Changing a nanobody against Enhancer of mRNA-decapping protein 4

The target, Enhancer of mRNA-decapping protein 4 from Rhipicephalus: MAFLQALSVADPAIVVSTCEMVCPTIAIGKDPCPLEQPVLLSLIELLCADLATRTAIKLKYLEEAVLSLNGENTVTPERRNAVLMRLFQKIKELLKQSPPHDMERVAKRLILVTQSALNC

The starting nanobody, numbered sequentially along its chain: DVQLQESGGGLVQAGGSLRLSCAASGSISSFKLMGWWRQAPGKEREFVARINSKGSTNLADSVKGRFTISIDSAENTLALQMNRLKPEDTAVYYCFAMDDDLYWGQGTQVTVSS

Modelled complex:
Amino acid sequence: MAFLQALSVADPAIVVSTCEMVCPTIAIGKDPCPLEQPVLLSLIELLCADLATRTAIKLKYLEEAVLSLNGENTVTPERRNAVLMRLFQKIKELLKQSPPHDMERVAKRLILVTQSALNC
Amino acid sequence: DVQLQESGGGLVQAGGSLRLSCAASGSISSFKLMGWWRQAPGKEREFVARINSKGSTNLADSVKGRFTISIDSAENTLALQMNRLKPEDTAVYYCFAMDDDLYWGQGTQVTVSS
């Protein structure tokens, strides 16, 4: 699977380029999700580390990835919450920069999705 | 433009039950996520429950075991069954739905008397 190969090399540029080739609904938004929960968490962590570049595609993938997390099968709640809290803080930083309207809309959705995942 | 219409709020005694409904102006299956948030007087809006289009649910710890979220496909509505209500559950309950956009209902008041 292309995401597993990209994540194994731990190169953000390759991972984001892979994201640009496939829409997030096809890559991760299916039922069942083709990526395992630890892989989804690693993807979230990698994408949110730098939201200043290629932001639009990163936000779309982050939304689908967080929506695909489940509370029953997370490897550790502490790691899951740490990654989601970091994502939450990064999105808040992005919103303080007054992004374009379309990006602002996606970021506000992602805030709500992330908050509801943290409360589990 | 999606419209959300809430119903089922009201006054209930502690220990009682209420069922909230949220009707959407479109097929509920077209949303990635639906759910409920609430806001008590003087507090920030807080998450209550969510359900995705495949039936996977998530509930806030404060309501787990007491509240159940579900989709009624026949009625095309989202429901929140609230059991063993406490005065602390008193709030305005808002339905939300999400596709590429985020939509909110106008809210319905739930008041739990002791």

Every structure and binding outcome here is a computer prediction, and none has been measured.

Mutant 1. We begin with the starting nanobody as our reference and put aspartate in place of Met98, a CDR3 residue lying against the target's Arg109 and Val113. The result is a predicted loss. The model cannot place this mutant reliably. A carboxylate might seem a good partner for arginine, but it is probably too short and polar to cover the neighboring valine.

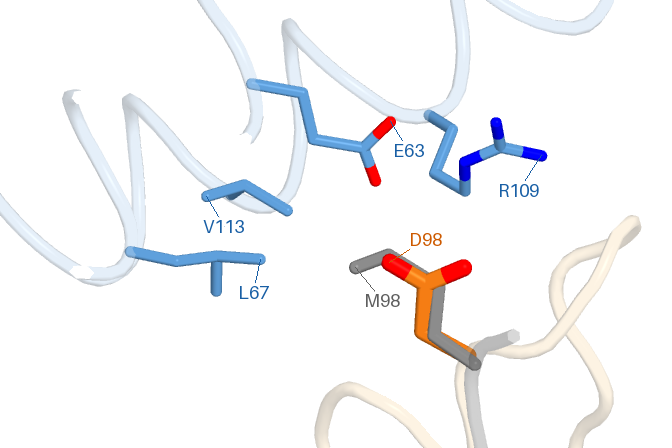
Aspartate in place of Met98 near the target's Glu63, Leu67, Arg109 and Val113, with the old side chain gray, the new one orange and target residues blue. These views use one predicted model apiece and draw its polar contacts as dashes; a bond that most other predictions lack is treated as absent in the text.

Mutant 2. In CDR2, we try serine in place of Arg50, which rests against the target's Ser116 and hydrogen-bonds to it and to the Val113 backbone. By the model, this nanobody is less likely to bind. Its position is uncertain, plausibly because serine cannot span the distance that arginine does.

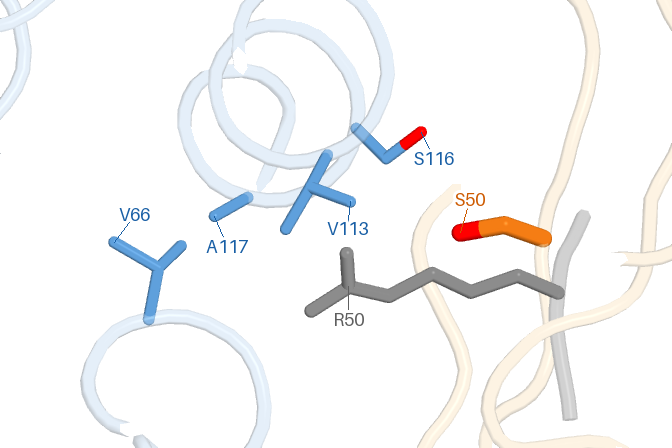
Serine in place of Arg50, with the target's Val66, Val113, Ser116 and Ala117.

Mutant 3. Next comes serine in place of Asn58, also in CDR2. The asparagine hydrogen-bonds to the target's Ser116 backbone and leans on Cys120. The prediction hardly moves, and we keep the reference. Serine only grazes Cys120, and the binder's Arg50 loses its bond to Val113, so those contacts seem to add little here.

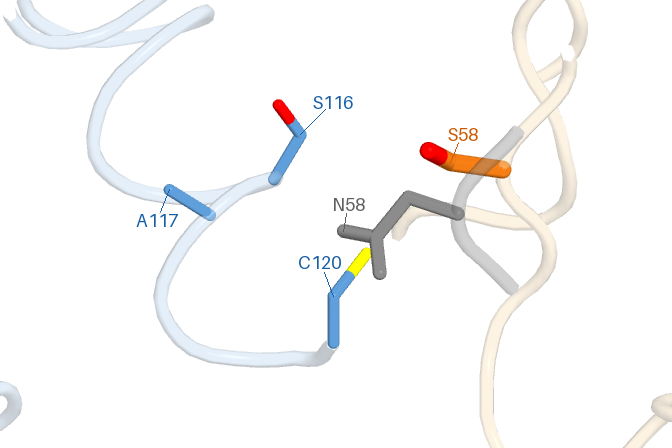
Serine in place of Asn58, with the target's Ser116, Ala117 and Cys120.

Mutant 4. In CDR1, we put phenylalanine in place of Leu33, which sits against the target's Leu67. We get a predicted loss, with no dependable binding arrangement. Both side chains are hydrophobic, so the ring's size or rigid shape may be the difficulty.

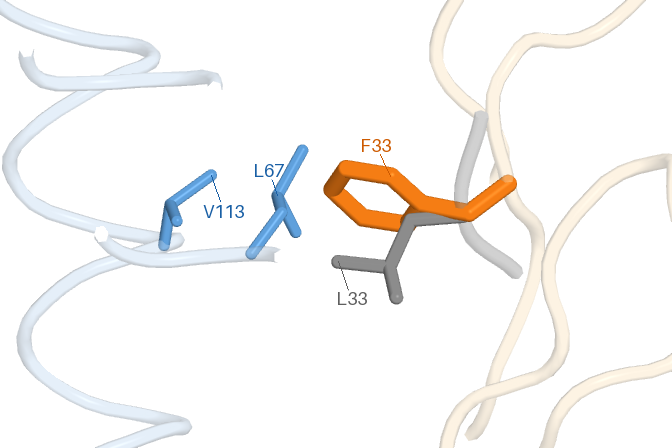
Phenylalanine in place of Leu33, with the target's Leu67 and Val113.

Mutant 5. This one has aspartate in place of Leu33, glutamate in place of Lys54, phenylalanine in place of Leu59 and methionine in place of Asp100. On the target, Leu33 meets Leu67, Lys54 meets Asp31, Leu59 brushes Cys120, and Asp100 makes backbone hydrogen bonds with Arg105 and Arg109. Binding becomes less likely, by the model, and no clear complex emerges. An acid beside the target's Asp31 could be repelled, but we cannot single out any swap.

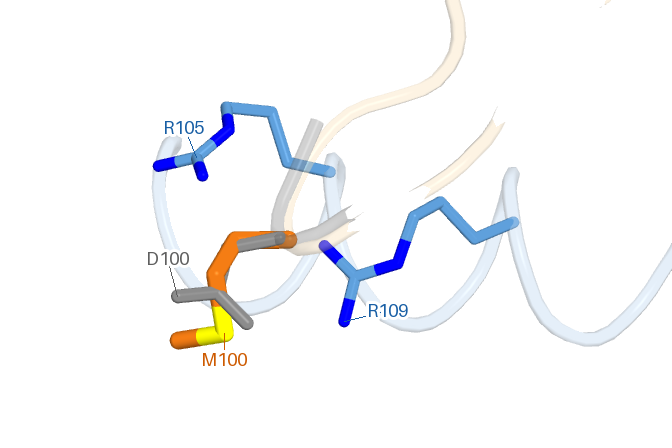
Methionine in place of Asp100, laid onto the reference's pose, with the target's Arg105 and Arg109.

Mutant 6. Now take aspartate in place of Ser29, a CDR1 residue with no regular target contact, and leucine in place of Met98, which covers the target's Arg109 and Val113. The pair brings a predicted loss and an unresolved interface. Branched leucine may lack methionine's reach and flexibility, though the added charge could also be responsible.

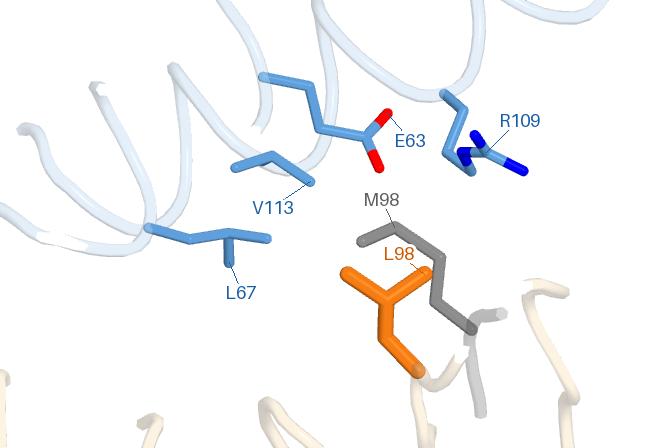
Leucine in place of Met98, with the target's Glu63, Leu67, Arg109 and Val113.

Mutant 7. We try valine alone in place of Lys54, the CDR2 residue touching the target's Asp31. Predicted binding is essentially unchanged, and the reference stays. Valine makes the same contact, which suggests that a positive charge is dispensable here.

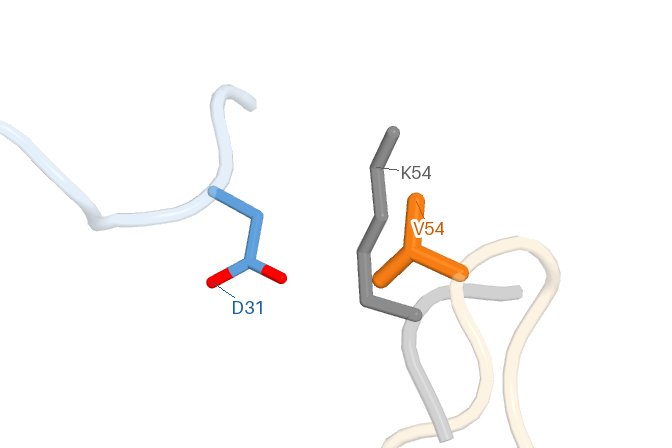
Valine in place of Lys54, with the target's Asp31.

Mutant 8. In CDR3, we put isoleucine in place of Phe96, which lies against the target's Leu112. This gives a large predicted gain and becomes the reference. Isoleucine itself has no lasting target contact, but the binder's Trp37 now hydrogen-bonds to Gln115, Arg50 trades the Val113 backbone for that of Ser116, and Asn58 reaches the Leu118 backbone. The binder's Lys32 also leaves the like-charged Arg109. Perhaps the smaller side chain lets the nanobody settle differently.

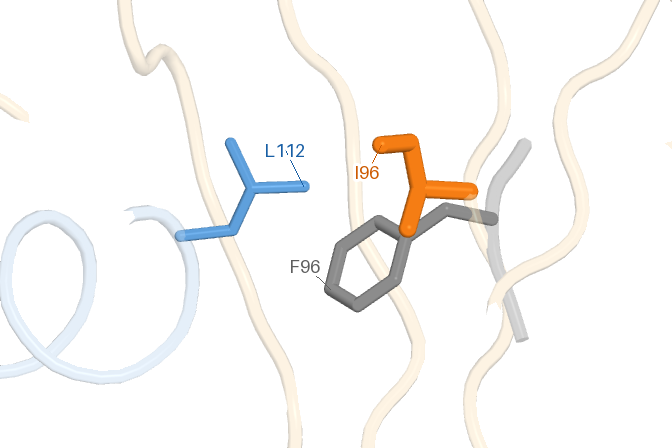
Isoleucine in place of Phe96, with the target's Leu112.

Mutant 9. Keeping Ile96, we add tyrosine in place of Arg50 and glycine in place of Asp100. The arginine bonds to the target's Ser116, and the aspartate has backbone bonds with Arg105 and Arg109. The predicted loss is large, and the model finds no convincing fit. Tyrosine may fail to reproduce arginine's bonds, or glycine may loosen CDR3.

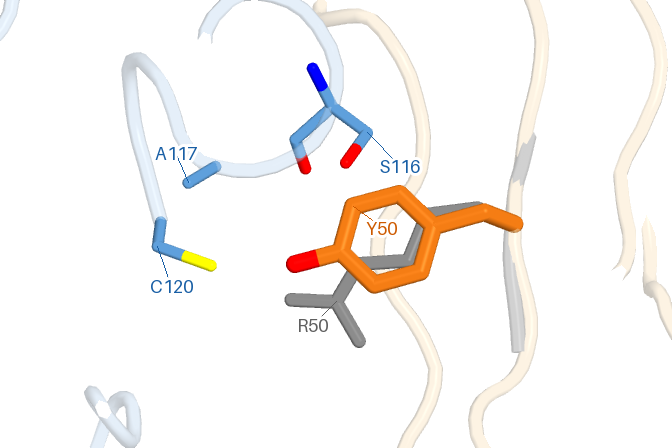
Tyrosine in place of Arg50, laid onto the reference's pose, with the target's Ser116, Ala117 and Cys120.

Mutant 10. Here we have alanine in place of Lys32, serine in place of Arg50, glutamine in place of Lys54 and tryptophan in place of Asp101. On the target, Lys32 pairs with Glu64 and touches Leu67, Arg50 holds Ser116, Lys54 meets Asp31, and Asp101 forms a salt bridge with Arg105. This mutant is far less likely to bind, by the model, and cannot be placed with confidence. Serine at 50 was unfavorable alone, and removing the salt bridges may compound that.

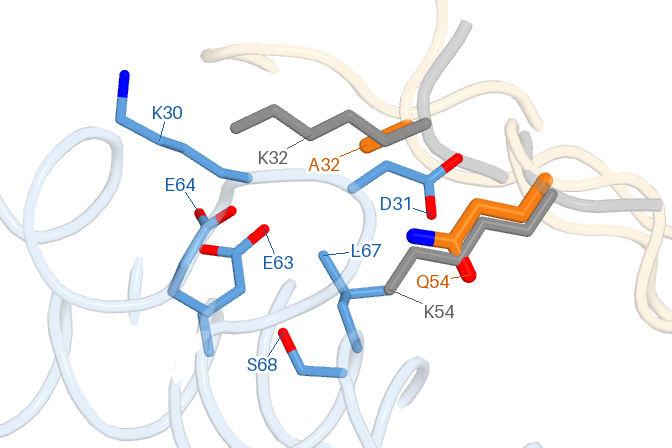
Alanine in place of Lys32 and glutamine in place of Lys54, with the target's Asp31, Glu64, Leu67 and Ser68.

Mutant 11. We combine glutamate in place of Leu33, threonine in place of Asn52, asparagine in place of Asp99 and threonine in place of Asp101. On the target, Leu33 rests on Leu67, Asn52 grazes it, Asp99 grazes Arg109, and Asp101 pairs with Arg105. The predicted outcome is about level, so the reference stands. Glu33 hydrogen-bonds to the target's Ser116 and Lys54 to Ser68, while the other new residues make only faint contact. Those bonds may offset the lost salt bridge and the bonds that Trp37 and Arg50 give up.

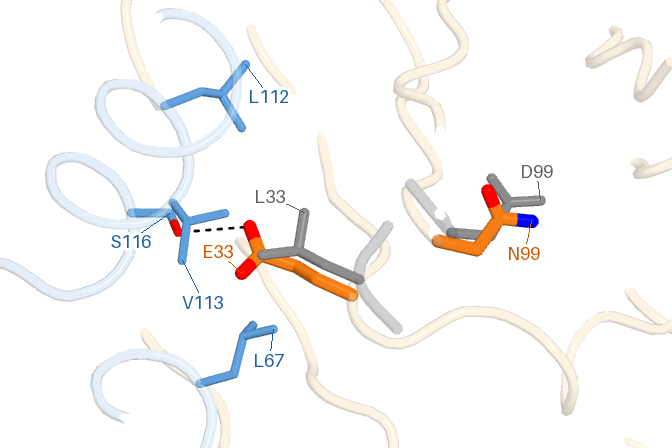
Glutamate in place of Leu33 and asparagine in place of Asp99, with the target's Leu67, Leu112, Val113 and Ser116.

Mutant 12. We put tryptophan in place of Arg50 and phenylalanine in place of Asn58. Both old residues bond to the target's Ser116, and the asparagine also reaches Leu118 and Cys120. A large predicted loss follows, with no trustworthy structure. The rings may crowd this patch, although losing the arginine could be enough.

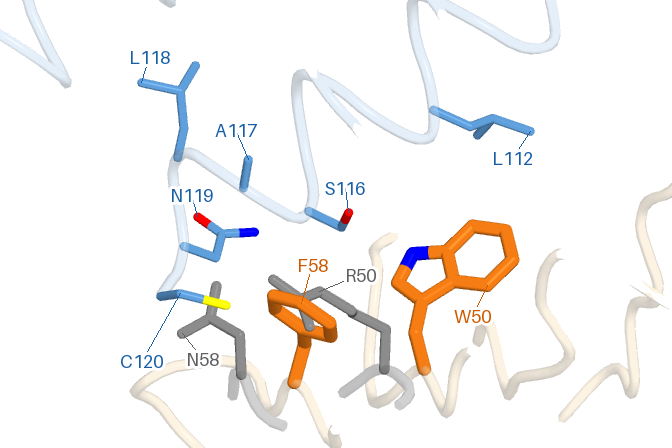
Tryptophan in place of Arg50 and phenylalanine in place of Asn58, with the target's Ser116, Ala117, Leu118 and Cys120.

Mutant 13. Now the only swap is leucine in place of Arg50, the partner of the target's Ser116. The model makes binding much less likely and leaves the orientation unsettled. Leucine offers bulk without side-chain hydrogen bonds, so the site probably needs arginine's long reach and polar tip.

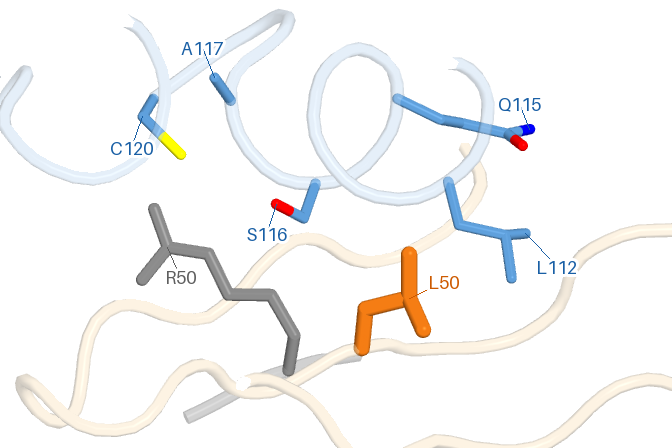
Leucine in place of Arg50, with the target's Leu112, Gln115, Ser116 and Ala117.

Mutant 14. We try isoleucine in place of Arg50, valine in place of Ile96, glutamate in place of Asp101 and phenylalanine in place of Leu102. On the target, Arg50 holds Ser116, Asp101 pairs with Arg105 and Leu102 covers Leu112, while Ile96 has no regular partner. We see a large predicted loss and no reliable complex. The missing arginine is the likeliest cause, leaving us unable to judge the CDR3 swaps.

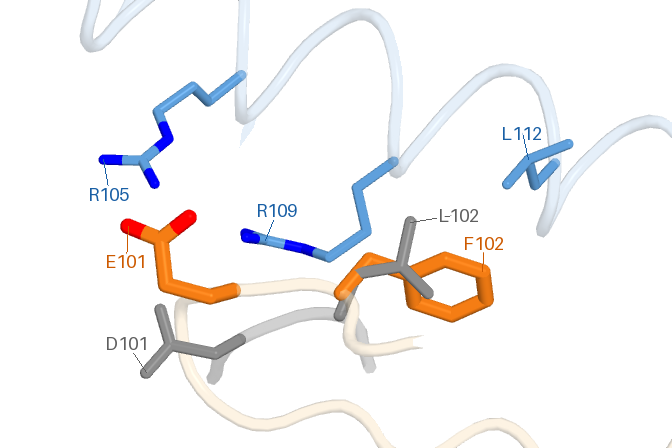
Glutamate in place of Asp101 and phenylalanine in place of Leu102, with the target's Arg105, Arg109 and Leu112.

Mutant 15. This one has arginine in place of Lys54, leucine in place of Asn58, isoleucine in place of Leu59 and valine in place of Leu102. On the target, Lys54 touches Asp31, Asn58 bonds to the Ser116 and Leu118 backbone and meets Cys120, and Leu102 covers Leu112. Leu59 has no consistent contact. The set is more likely to bind, by the model, and becomes the reference. Arg54 bonds to the target's Gly29 and Ser68 and forms a salt bridge with Glu64, which the binder's Lys32 relinquishes. Leu58 nestles among the target's Asn70, Ala117 and Cys120, Ile59 skims Asn119 and Cys120, and Val102 meets Arg109 and Leu112. Both the polar bonds and the added packing could contribute.

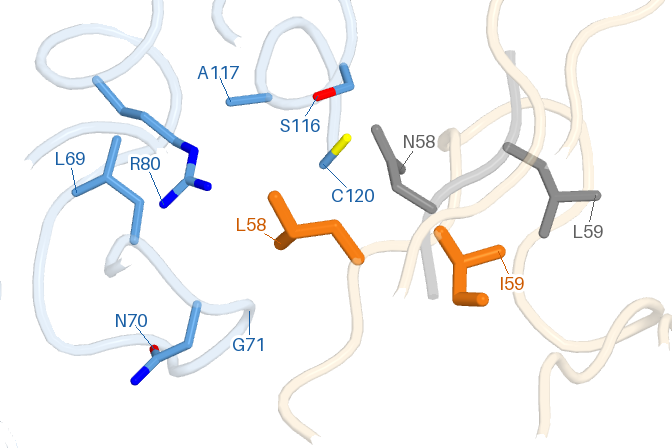
Leucine in place of Asn58 and isoleucine in place of Leu59, with the target's Asn70, Ser116, Ala117 and Cys120.

Mutant 16. From there we put threonine in place of Arg54, which engages the target's Gly29, Asp31, Glu64 and Ser68, and phenylalanine in place of Ile96, which just brushes Leu112. The result is a predicted gain, and both swaps pass into the reference. Thr54 touches only the target's Asp31, the restored Phe96 has no stable contact, and the binder's Trp37 lies against Gln115. These contacts do not explain the gain, but they suggest that neither Arg54's bonds nor Ile96 is essential in this setting.

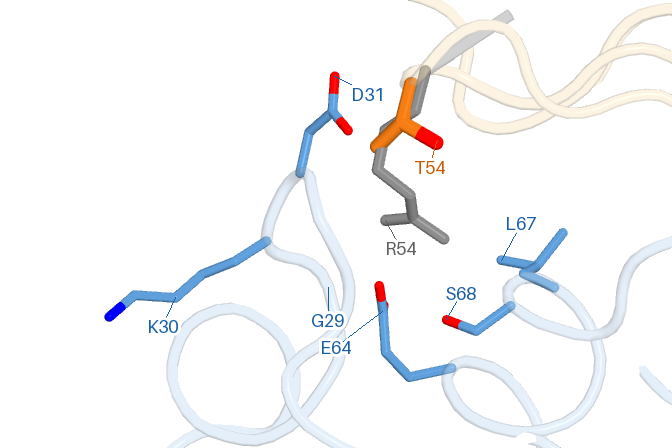
Threonine in place of Arg54, with the target's Gly29, Asp31, Glu64 and Ser68.

Mutant 17. We put serine in place of Leu58, which sits among the target's Asn70, Ala117 and Cys120. The model returns a large predicted loss. Serine only skims Ser116 and Cys120, the binder's Arg50 loses its bonds to the Val66 and Val113 backbone, and Lys32 leaves Leu67. Since serine and asparagine performed alike earlier, leucine probably supplies hydrophobic packing that neither can, steadying its neighbors too.

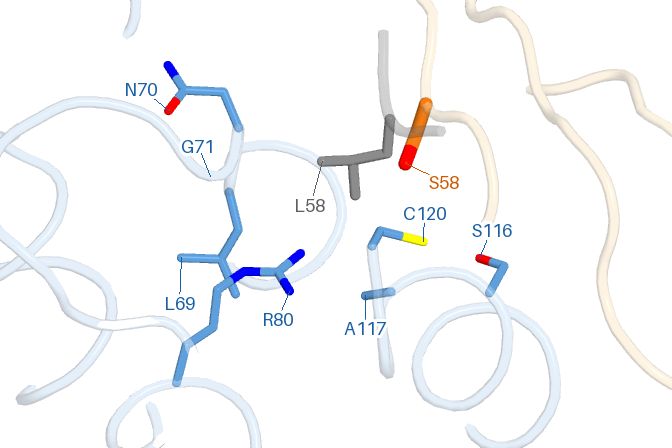
Serine in place of Leu58, with the target's Asn70, Ser116, Ala117 and Cys120.

The best design overall is mutant 16, with a confidently modelled interface and a large predicted gain over the start. It carries Thr54, Leu58, Ile59 and Val102, with the original Phe96 restored.

Its sequence: DVQLQESGGGLVQAGGSLRLSCAASGSISSFKLMGWWRQAPGKEREFVARINSTGSTLIADSVKGRFTISIDSAENTLALQMNRLKPEDTAVYYCFAMDDDVYWGQGTQVTVSS

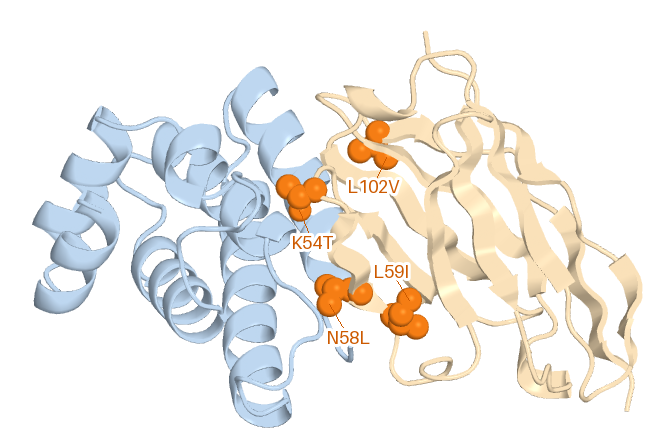
The final complex, with the target pale blue, the binder pale orange and side chains that differ from the start as orange spheres.

So what does this target want? The predictions favor arginine at binder position 50, bonding to the target's Ser116 and the Val66 and Val113 backbone, and leucine at 58, against Asn70, Ala117 and Cys120. They favor flexible, hydrophobic Met98 over the target's Leu67, Arg109 and Val113, with Leu33 beside Leu67, although glutamate at 33 is tolerated in one combination. The binder's Trp37, Phe47, Val102 and Trp104 cover the target's surface from Arg109 to Cys120, while Asp100 and Asp101 engage its arginines, though these roles are not tested singly. Position 54 needs no charge, and the preference at 96 appears to depend on the rest of the design. The predictions argue against replacing Arg50, and against serine for Leu58, aspartate at 98 or phenylalanine at 33.